A lone tryptophan lies amid the largely hydrophobic helical surface that this minibinder was modelled against, on the saposin B-type domain of Arabidopsis thaliana aspartic proteinase A2. The complexes and all effects on binding were computed, with nothing measured at the bench.

Target: VVSQQCKTVVDQYGQTILDLLLAETQPKKICSQIGLCAYDGTHGVSMGIESVVDKENTRSSSGLRDAGCPACEMAVVWIQSQLRQNMTQERIVNYINEICERMPSP

Starting binder: SNKDENLFIAAFFVLNALAYMRQFERSGITSKAKLRSRLSDLDSMQDEFESFIDEVGADSPELQRLARAHRKIIRKSKRAVRRRLSQ

Structure prediction before any mutation:
Amino acid sequence: VVSQQCKTVVDQYGQTILDLLLAETQPKKICSQIGLCAYDGTHGVSMGIESVVDKENTRSSSGLRDAGCPACEMAVVWIQSQLRQNMTQERIVNYINEICERMPSP
Amino acid sequence: SNKDENLFIAAFFVLNALAYMRQFERSGITSKAKLRSRLSDLDSMQDEFESFIDEVGADSPELQRLARAHRKIIRKSKRAVRRRLSQ
């Protein structure tokens, strides 16, 4: 279940993240557009990702943001490094899917 | 390098745990059997992450920060599931 959910998310949103990397080079901005870092509301604004943060935020959302933002930035930096080394988007997605397979599955 | 890859893997475990918790919060799961199964899945996620951390050694401040984040997300996730179990 968790592994299958992970792969579905990667297949659905991995291309979106990679497309954002083509448009933006700043990890903070990319991660803000997907709702994991503080939203600054400037150009390149994503249209819907903030709903993930807003709907559940009243009781423990600050702790979640403390965890999600740096994790996202580190992941984006790594992906950018792989793209600079001419790794294809397809290979990056496949590698991430292999990581999903390490996670628990039913 | 292996250190950069290990940081990415740890970061991805953290993001996946966060996504899993958010998926639960949006779900309407009320079955006690499914809720207990979810607690078991959370234990497995924690065990797999801790095994990875033990294997690579948490020598960097970044890895230590990610390990603390993962533990925090798992604890919060378990609290949310247990809260729903008590209803």

Binder helix 1 supplied most of the interface, laying F8 against that tryptophan, target W78, with helices 2 and 3 on the flanks. Each mutant was compared with the reference, the best design up to that point.

## Mutant 1: F12L

F12L, compared with the starting reference, was predicted to preserve affinity. On helix 1, the phenylalanine had filled a pocket of target C6, V10, I96, I99, C100 and M103, of which leucine reached only M103. Gains elsewhere, including a salt bridge from binder E5 to target R102, may have compensated. The reference kept F12.

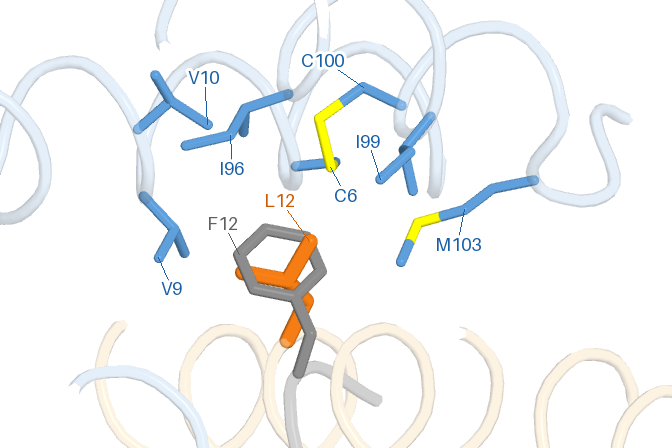
F12L, with the old side chain gray, the new one orange, and target residues including C6, I96 and M103 blue. Only one of the repeated predictions is pictured each time, with dashes for its possible hydrogen bonds; the text follows the consensus of the predictions, so the two can differ.

## Mutant 2: L18A

For the binder carrying L18A, predicted association was disfavored relative to the reference. This helix 1 leucine had rested against target L64, which alanine only grazed, and binder E5 lost its hydrogen bond to target Y95. A methyl group was probably too short to cover L64, and L18 stayed.

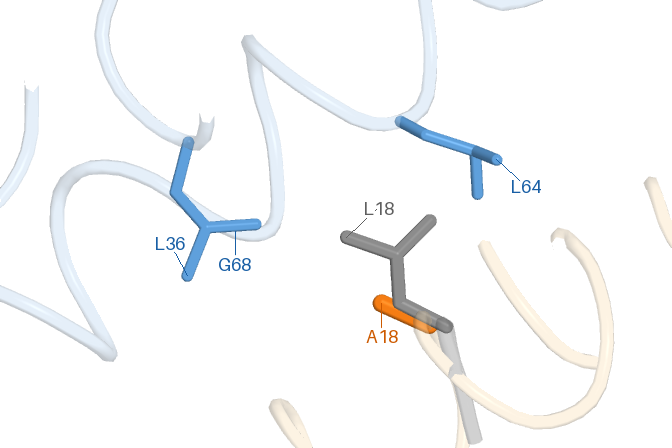
L18A beside target L36, L64 and G68.

## Mutant 3: F13Y

With F13Y in place, predicted binding rose, and this became the reference. Either ring lay against target M103 from helix 1, while neighboring binder F12 now also reached target V9. Tyrosine adds a hydroxyl that can suit a partly exposed position, but no new hydrogen bond appeared, so the contacts explained little of the gain.

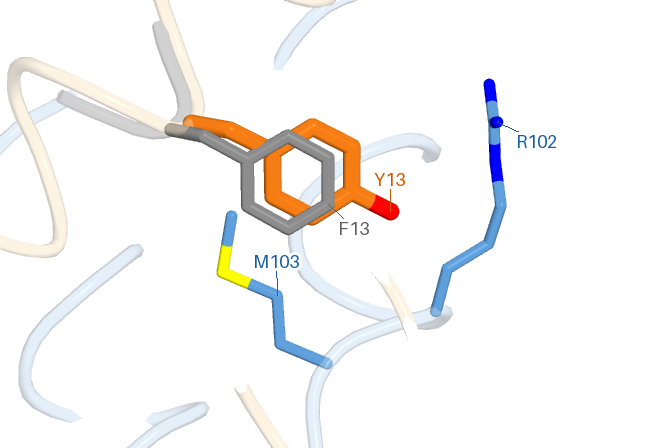
F13Y beside target R102 and M103.

## Mutant 4: A19N and K76E

Together, A19N and K76E hindered modelled binding and were dropped. On helix 1, A19 had just brushed target Q5 and V9, whereas asparagine met target Q12 and Y13. On helix 3, glutamate contacted target L64, where the reference's lysine had no consistent partner. Binder F12 lost target C6 and C100, suggesting that the new contacts came at the expense of seating in the pocket.

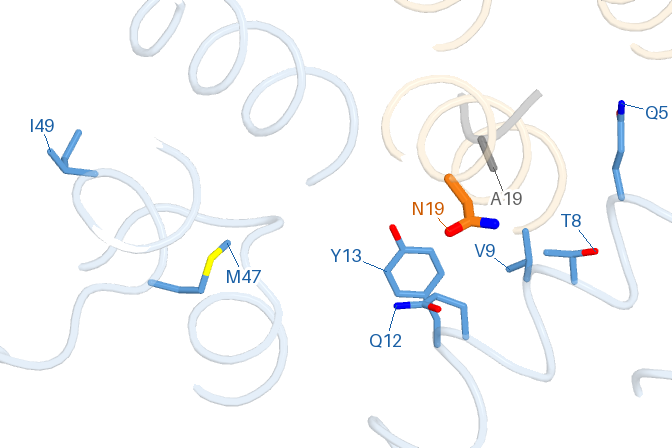
A19N among target Q5, V9, Q12 and Y13.

## Mutant 5: A19N

A19N alone behaved in the prediction as a severely compromised binder and was set aside. It could not be placed reliably on the target, leaving no contacts to interpret. Plausibly, the space near target V9 tolerated a methyl better than a larger polar amide. By comparison, K76E seemed to have softened the damage in the previous mutant.

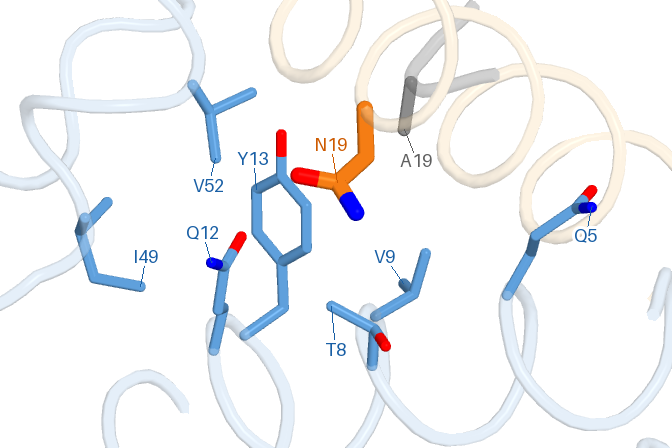
A19N with target Q5, T8, V9 and I49.

## Mutant 6: R26M and S44Y

The computed verdict on R26M with S44Y was probably affinity-reducing, and neither was kept. Neither original residue had engaged the target consistently in the reference. Methionine on helix 1 now met target V53 and D54, and tyrosine on helix 2 lay against target P104 and P106. The added contacts did not explain the likely loss, nor could either substitution be singled out.

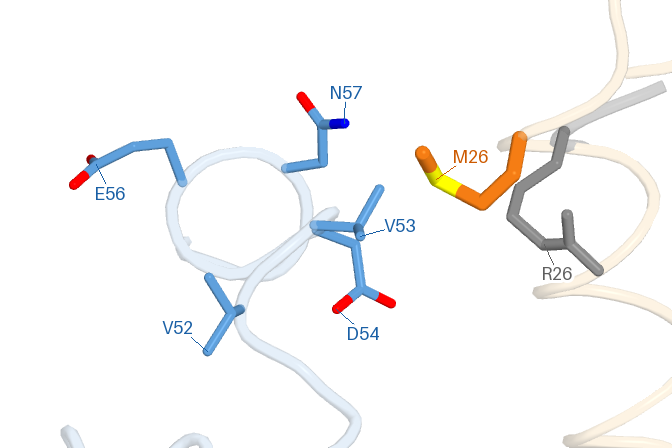
R26M near target V52, V53 and D54.

## Mutant 7: F12L and S44A

F12L with S44A was predicted to reduce affinity relative to the reference, which stood. Leucine touched only target I96 and I99, alanine picked up target P106, and binder L18 lost target L64. A less well filled pocket may have contributed, but F12L had been neutral in the starting design, so S44A or the changed background could also have mattered.

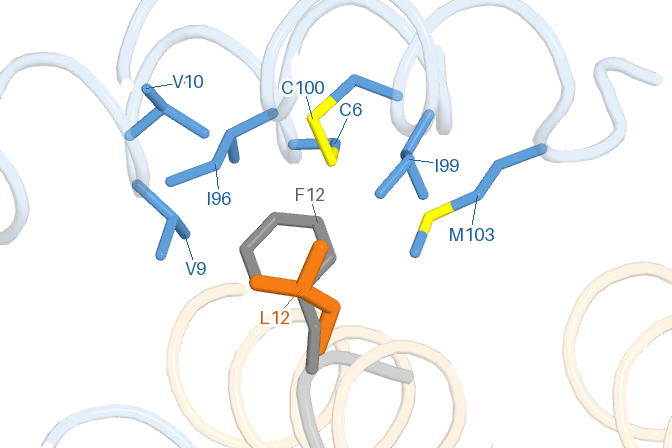
F12L among target C6, V10, I96, I99 and M103.

## Mutant 8: L15I

With L15I, modelled association was on par with the reference, and leucine was retained. Isoleucine kept this helix 1 position against target A71 and C72 and added target L36, while binder F8 lost target I99. The patch appeared to accept either branching pattern in a hydrophobic side chain of this size.

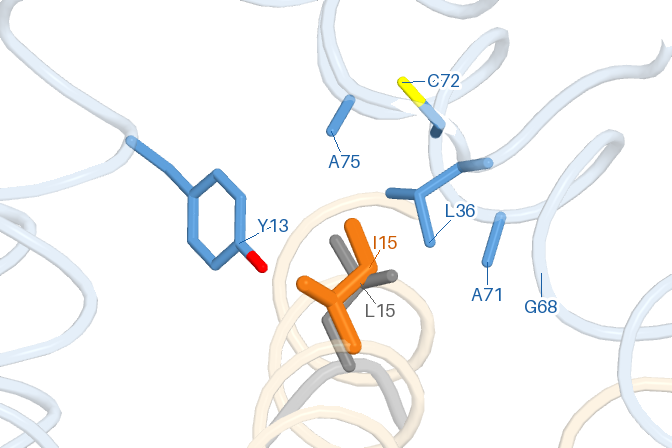
L15I beside target L36, A71 and C72.

## Mutant 9: A19K and E25W

With A19K and E25W in helix 1, predicted binding fell sharply, and both were discarded. A19 had sat lightly against target Q5 and V9, and E25 had lacked a stable partner; the mutant gave no trustworthy binding arrangement. Crowding by a long, charged lysine would fit the asparagine results, although the tryptophan's share remained unknown.

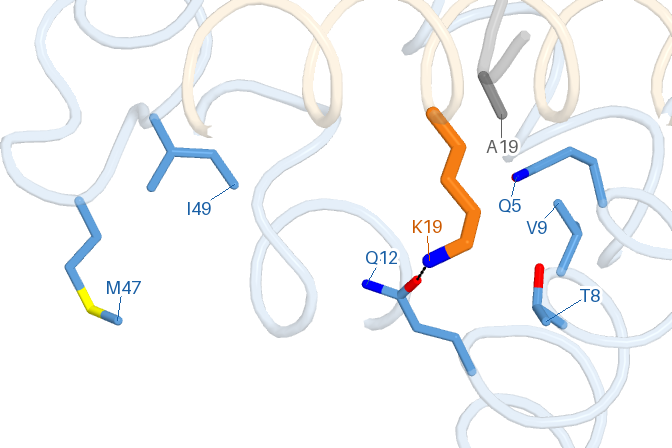
A19K near target Q5, V9 and Q12.

## Mutant 10: R22K and E48S

R22K with E48S helped predicted binding slightly, and both entered the reference. On helix 1, lysine leaned on target I49, where arginine had made no lasting contact. On helix 2, glutamate had rested on target P104, whereas serine only skimmed target R102, M103 and P104. Either the lysine's aliphatic packing or reduced bulk beside the target's tail could have supplied the small gain.

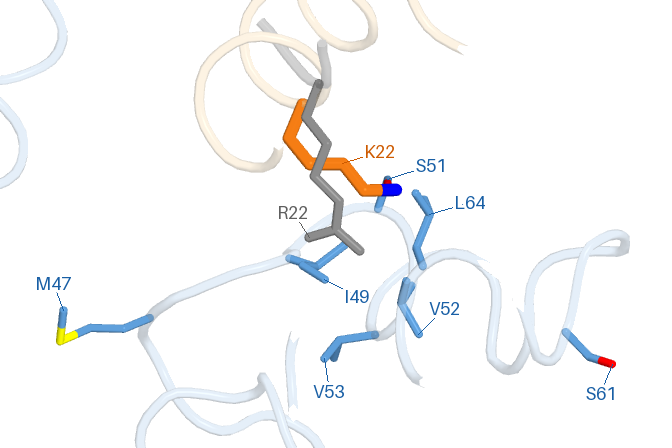
R22K near target I49, V52 and L64.

## Mutant 11: D41W

D41W behaved as an improved binder in the model and became the reference. The helix 2 aspartate had contacted target V2. Tryptophan instead spanned target Q5, P104 and P106 and hydrogen-bonded to the P104 backbone, bridging the two ends of the domain. The indole probably suited this spot by offering both a broad face to the prolines and an NH donor. Elsewhere, binder Y20 gained a hydrogen bond to the target C6 backbone, and binder R83 a salt bridge to target E56.

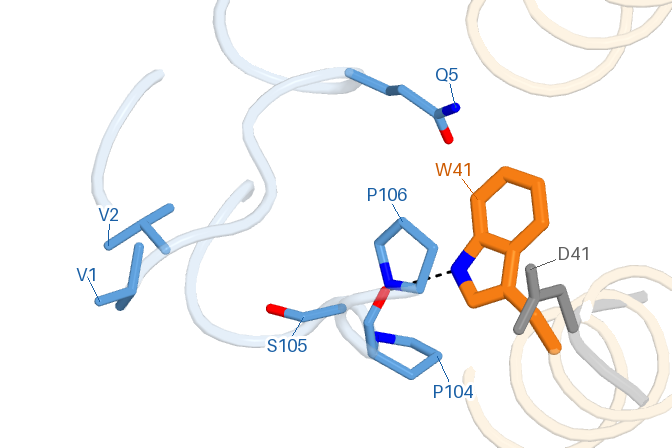
D41W among target V2, Q5, P104 and P106.

## Mutant 12: K22R

The reversion K22R came out as affinity-neutral in the prediction, so lysine remained. Lysine now lay against target G48; arginine kept that contact, hydrogen-bonded to its backbone and reached target I49, while binder R83 lost its salt bridge. Either long basic residue seemed adequate in this background.

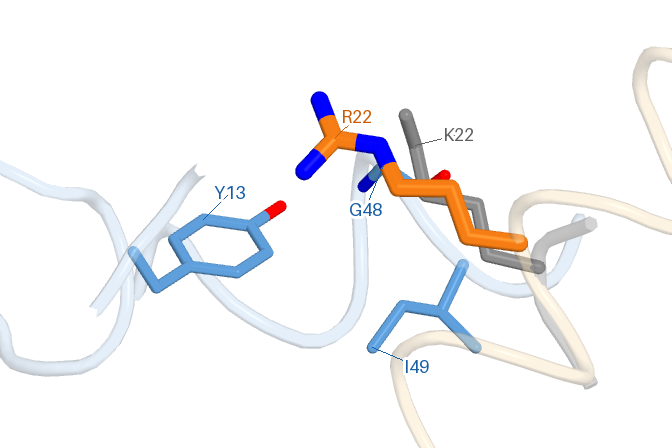
K22R beside target Y13, G48 and I49.

## Mutant 13: Q23E

Q23E was expected to preserve the reference's affinity and was not adopted. The helix 1 glutamine had hardly reached target Q5, whereas glutamate accepted a hydrogen bond from it. That gain may have been offset by losing the links from binder Y20 to target C6 and binder R83 to target E56.

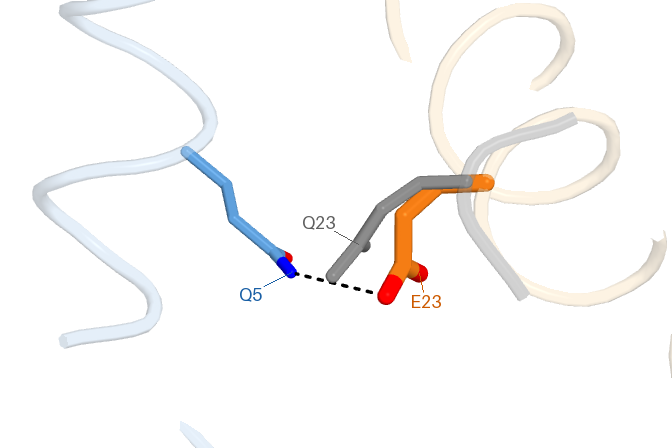
Q23E beside target Q5.

## Mutant 14: Y20T

For the binder carrying Y20T, computed association matched the reference, which kept tyrosine. Threonine on helix 1 gave up the hydrogen bond to the target C6 backbone and most contact with target Q5, and binder W41 lost its packing against the target prolines. Binder L18 and M21 regained target L64, perhaps balancing those losses.

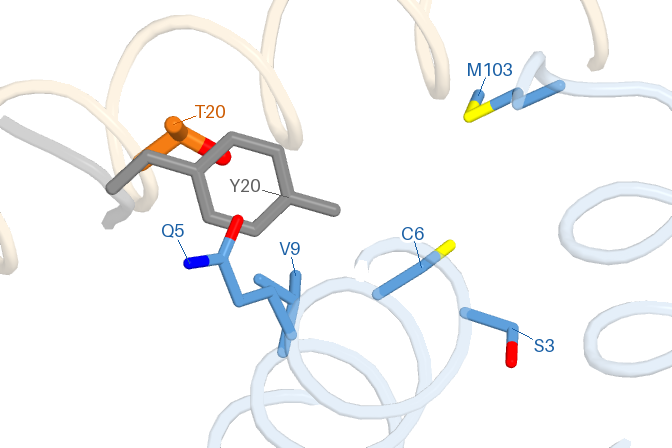
Y20T near target Q5, C6 and V9.

## Mutant 15: F12V

With F12V in place, predicted binding stayed level, and the reference was unchanged. Of the pocket that phenylalanine had filled, valine touched only target I99, while binder F8 gained target I79. As with F12L alone, the ring appeared more dispensable than its extensive contacts implied.

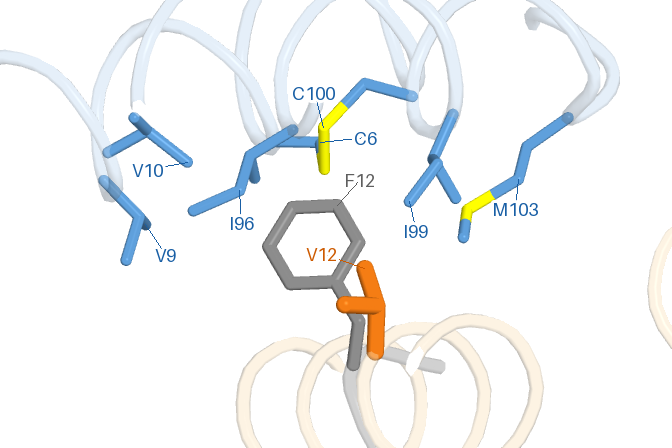
F12V among target C6, V10, I96, I99 and M103.

## The final design and the target's preferences

The best design was mutant 11, carrying F13Y, R22K, D41W and E48S. It was predicted to bind far better than the start, with moderate confidence in the modelled interface.

Final binder: SNKDENLFIAAFYVLNALAYMKQFERSGITSKAKLRSRLSWLDSMQDSFESFIDEVGADSPELQRLARAHRKIIRKSKRAVRRRLSQ

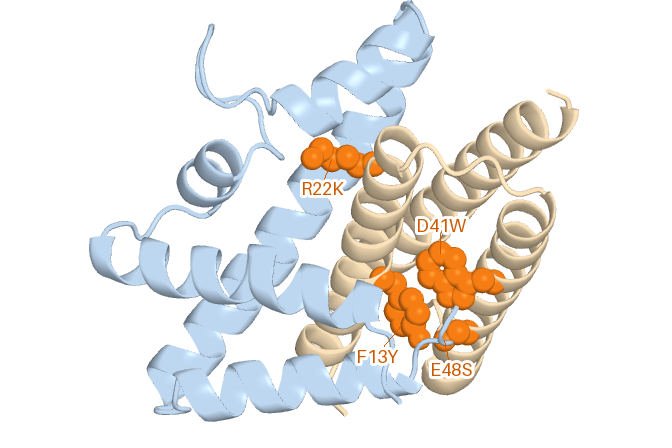
The final complex, with the target pale blue, the binder pale orange, and side chains differing from the start as orange spheres.

The predictions favored a hydrophobic face on binder helix 1, with F8 against target W78 and Y95, leucine or isoleucine at 15 over target A71 and C72, and leucine rather than alanine at 18, near target L64. Binder F12 filled its pocket most fully, though smaller hydrophobic residues were tolerated as single substitutions. The clearest predicted gains came from binder Y13 beside target M103 and binder W41 against the target's terminal prolines.

On the binder's periphery, lysine or arginine served at 22, serine at 48 was favored only as part of a pair, and 20 and 23 tolerated the polar replacements tried. The models argued against combining F12L with S44A, and probably R26M with S44Y. Above all, they favored keeping binder position 19 small opposite target V9, since every mutant with asparagine or lysine there lost predicted affinity.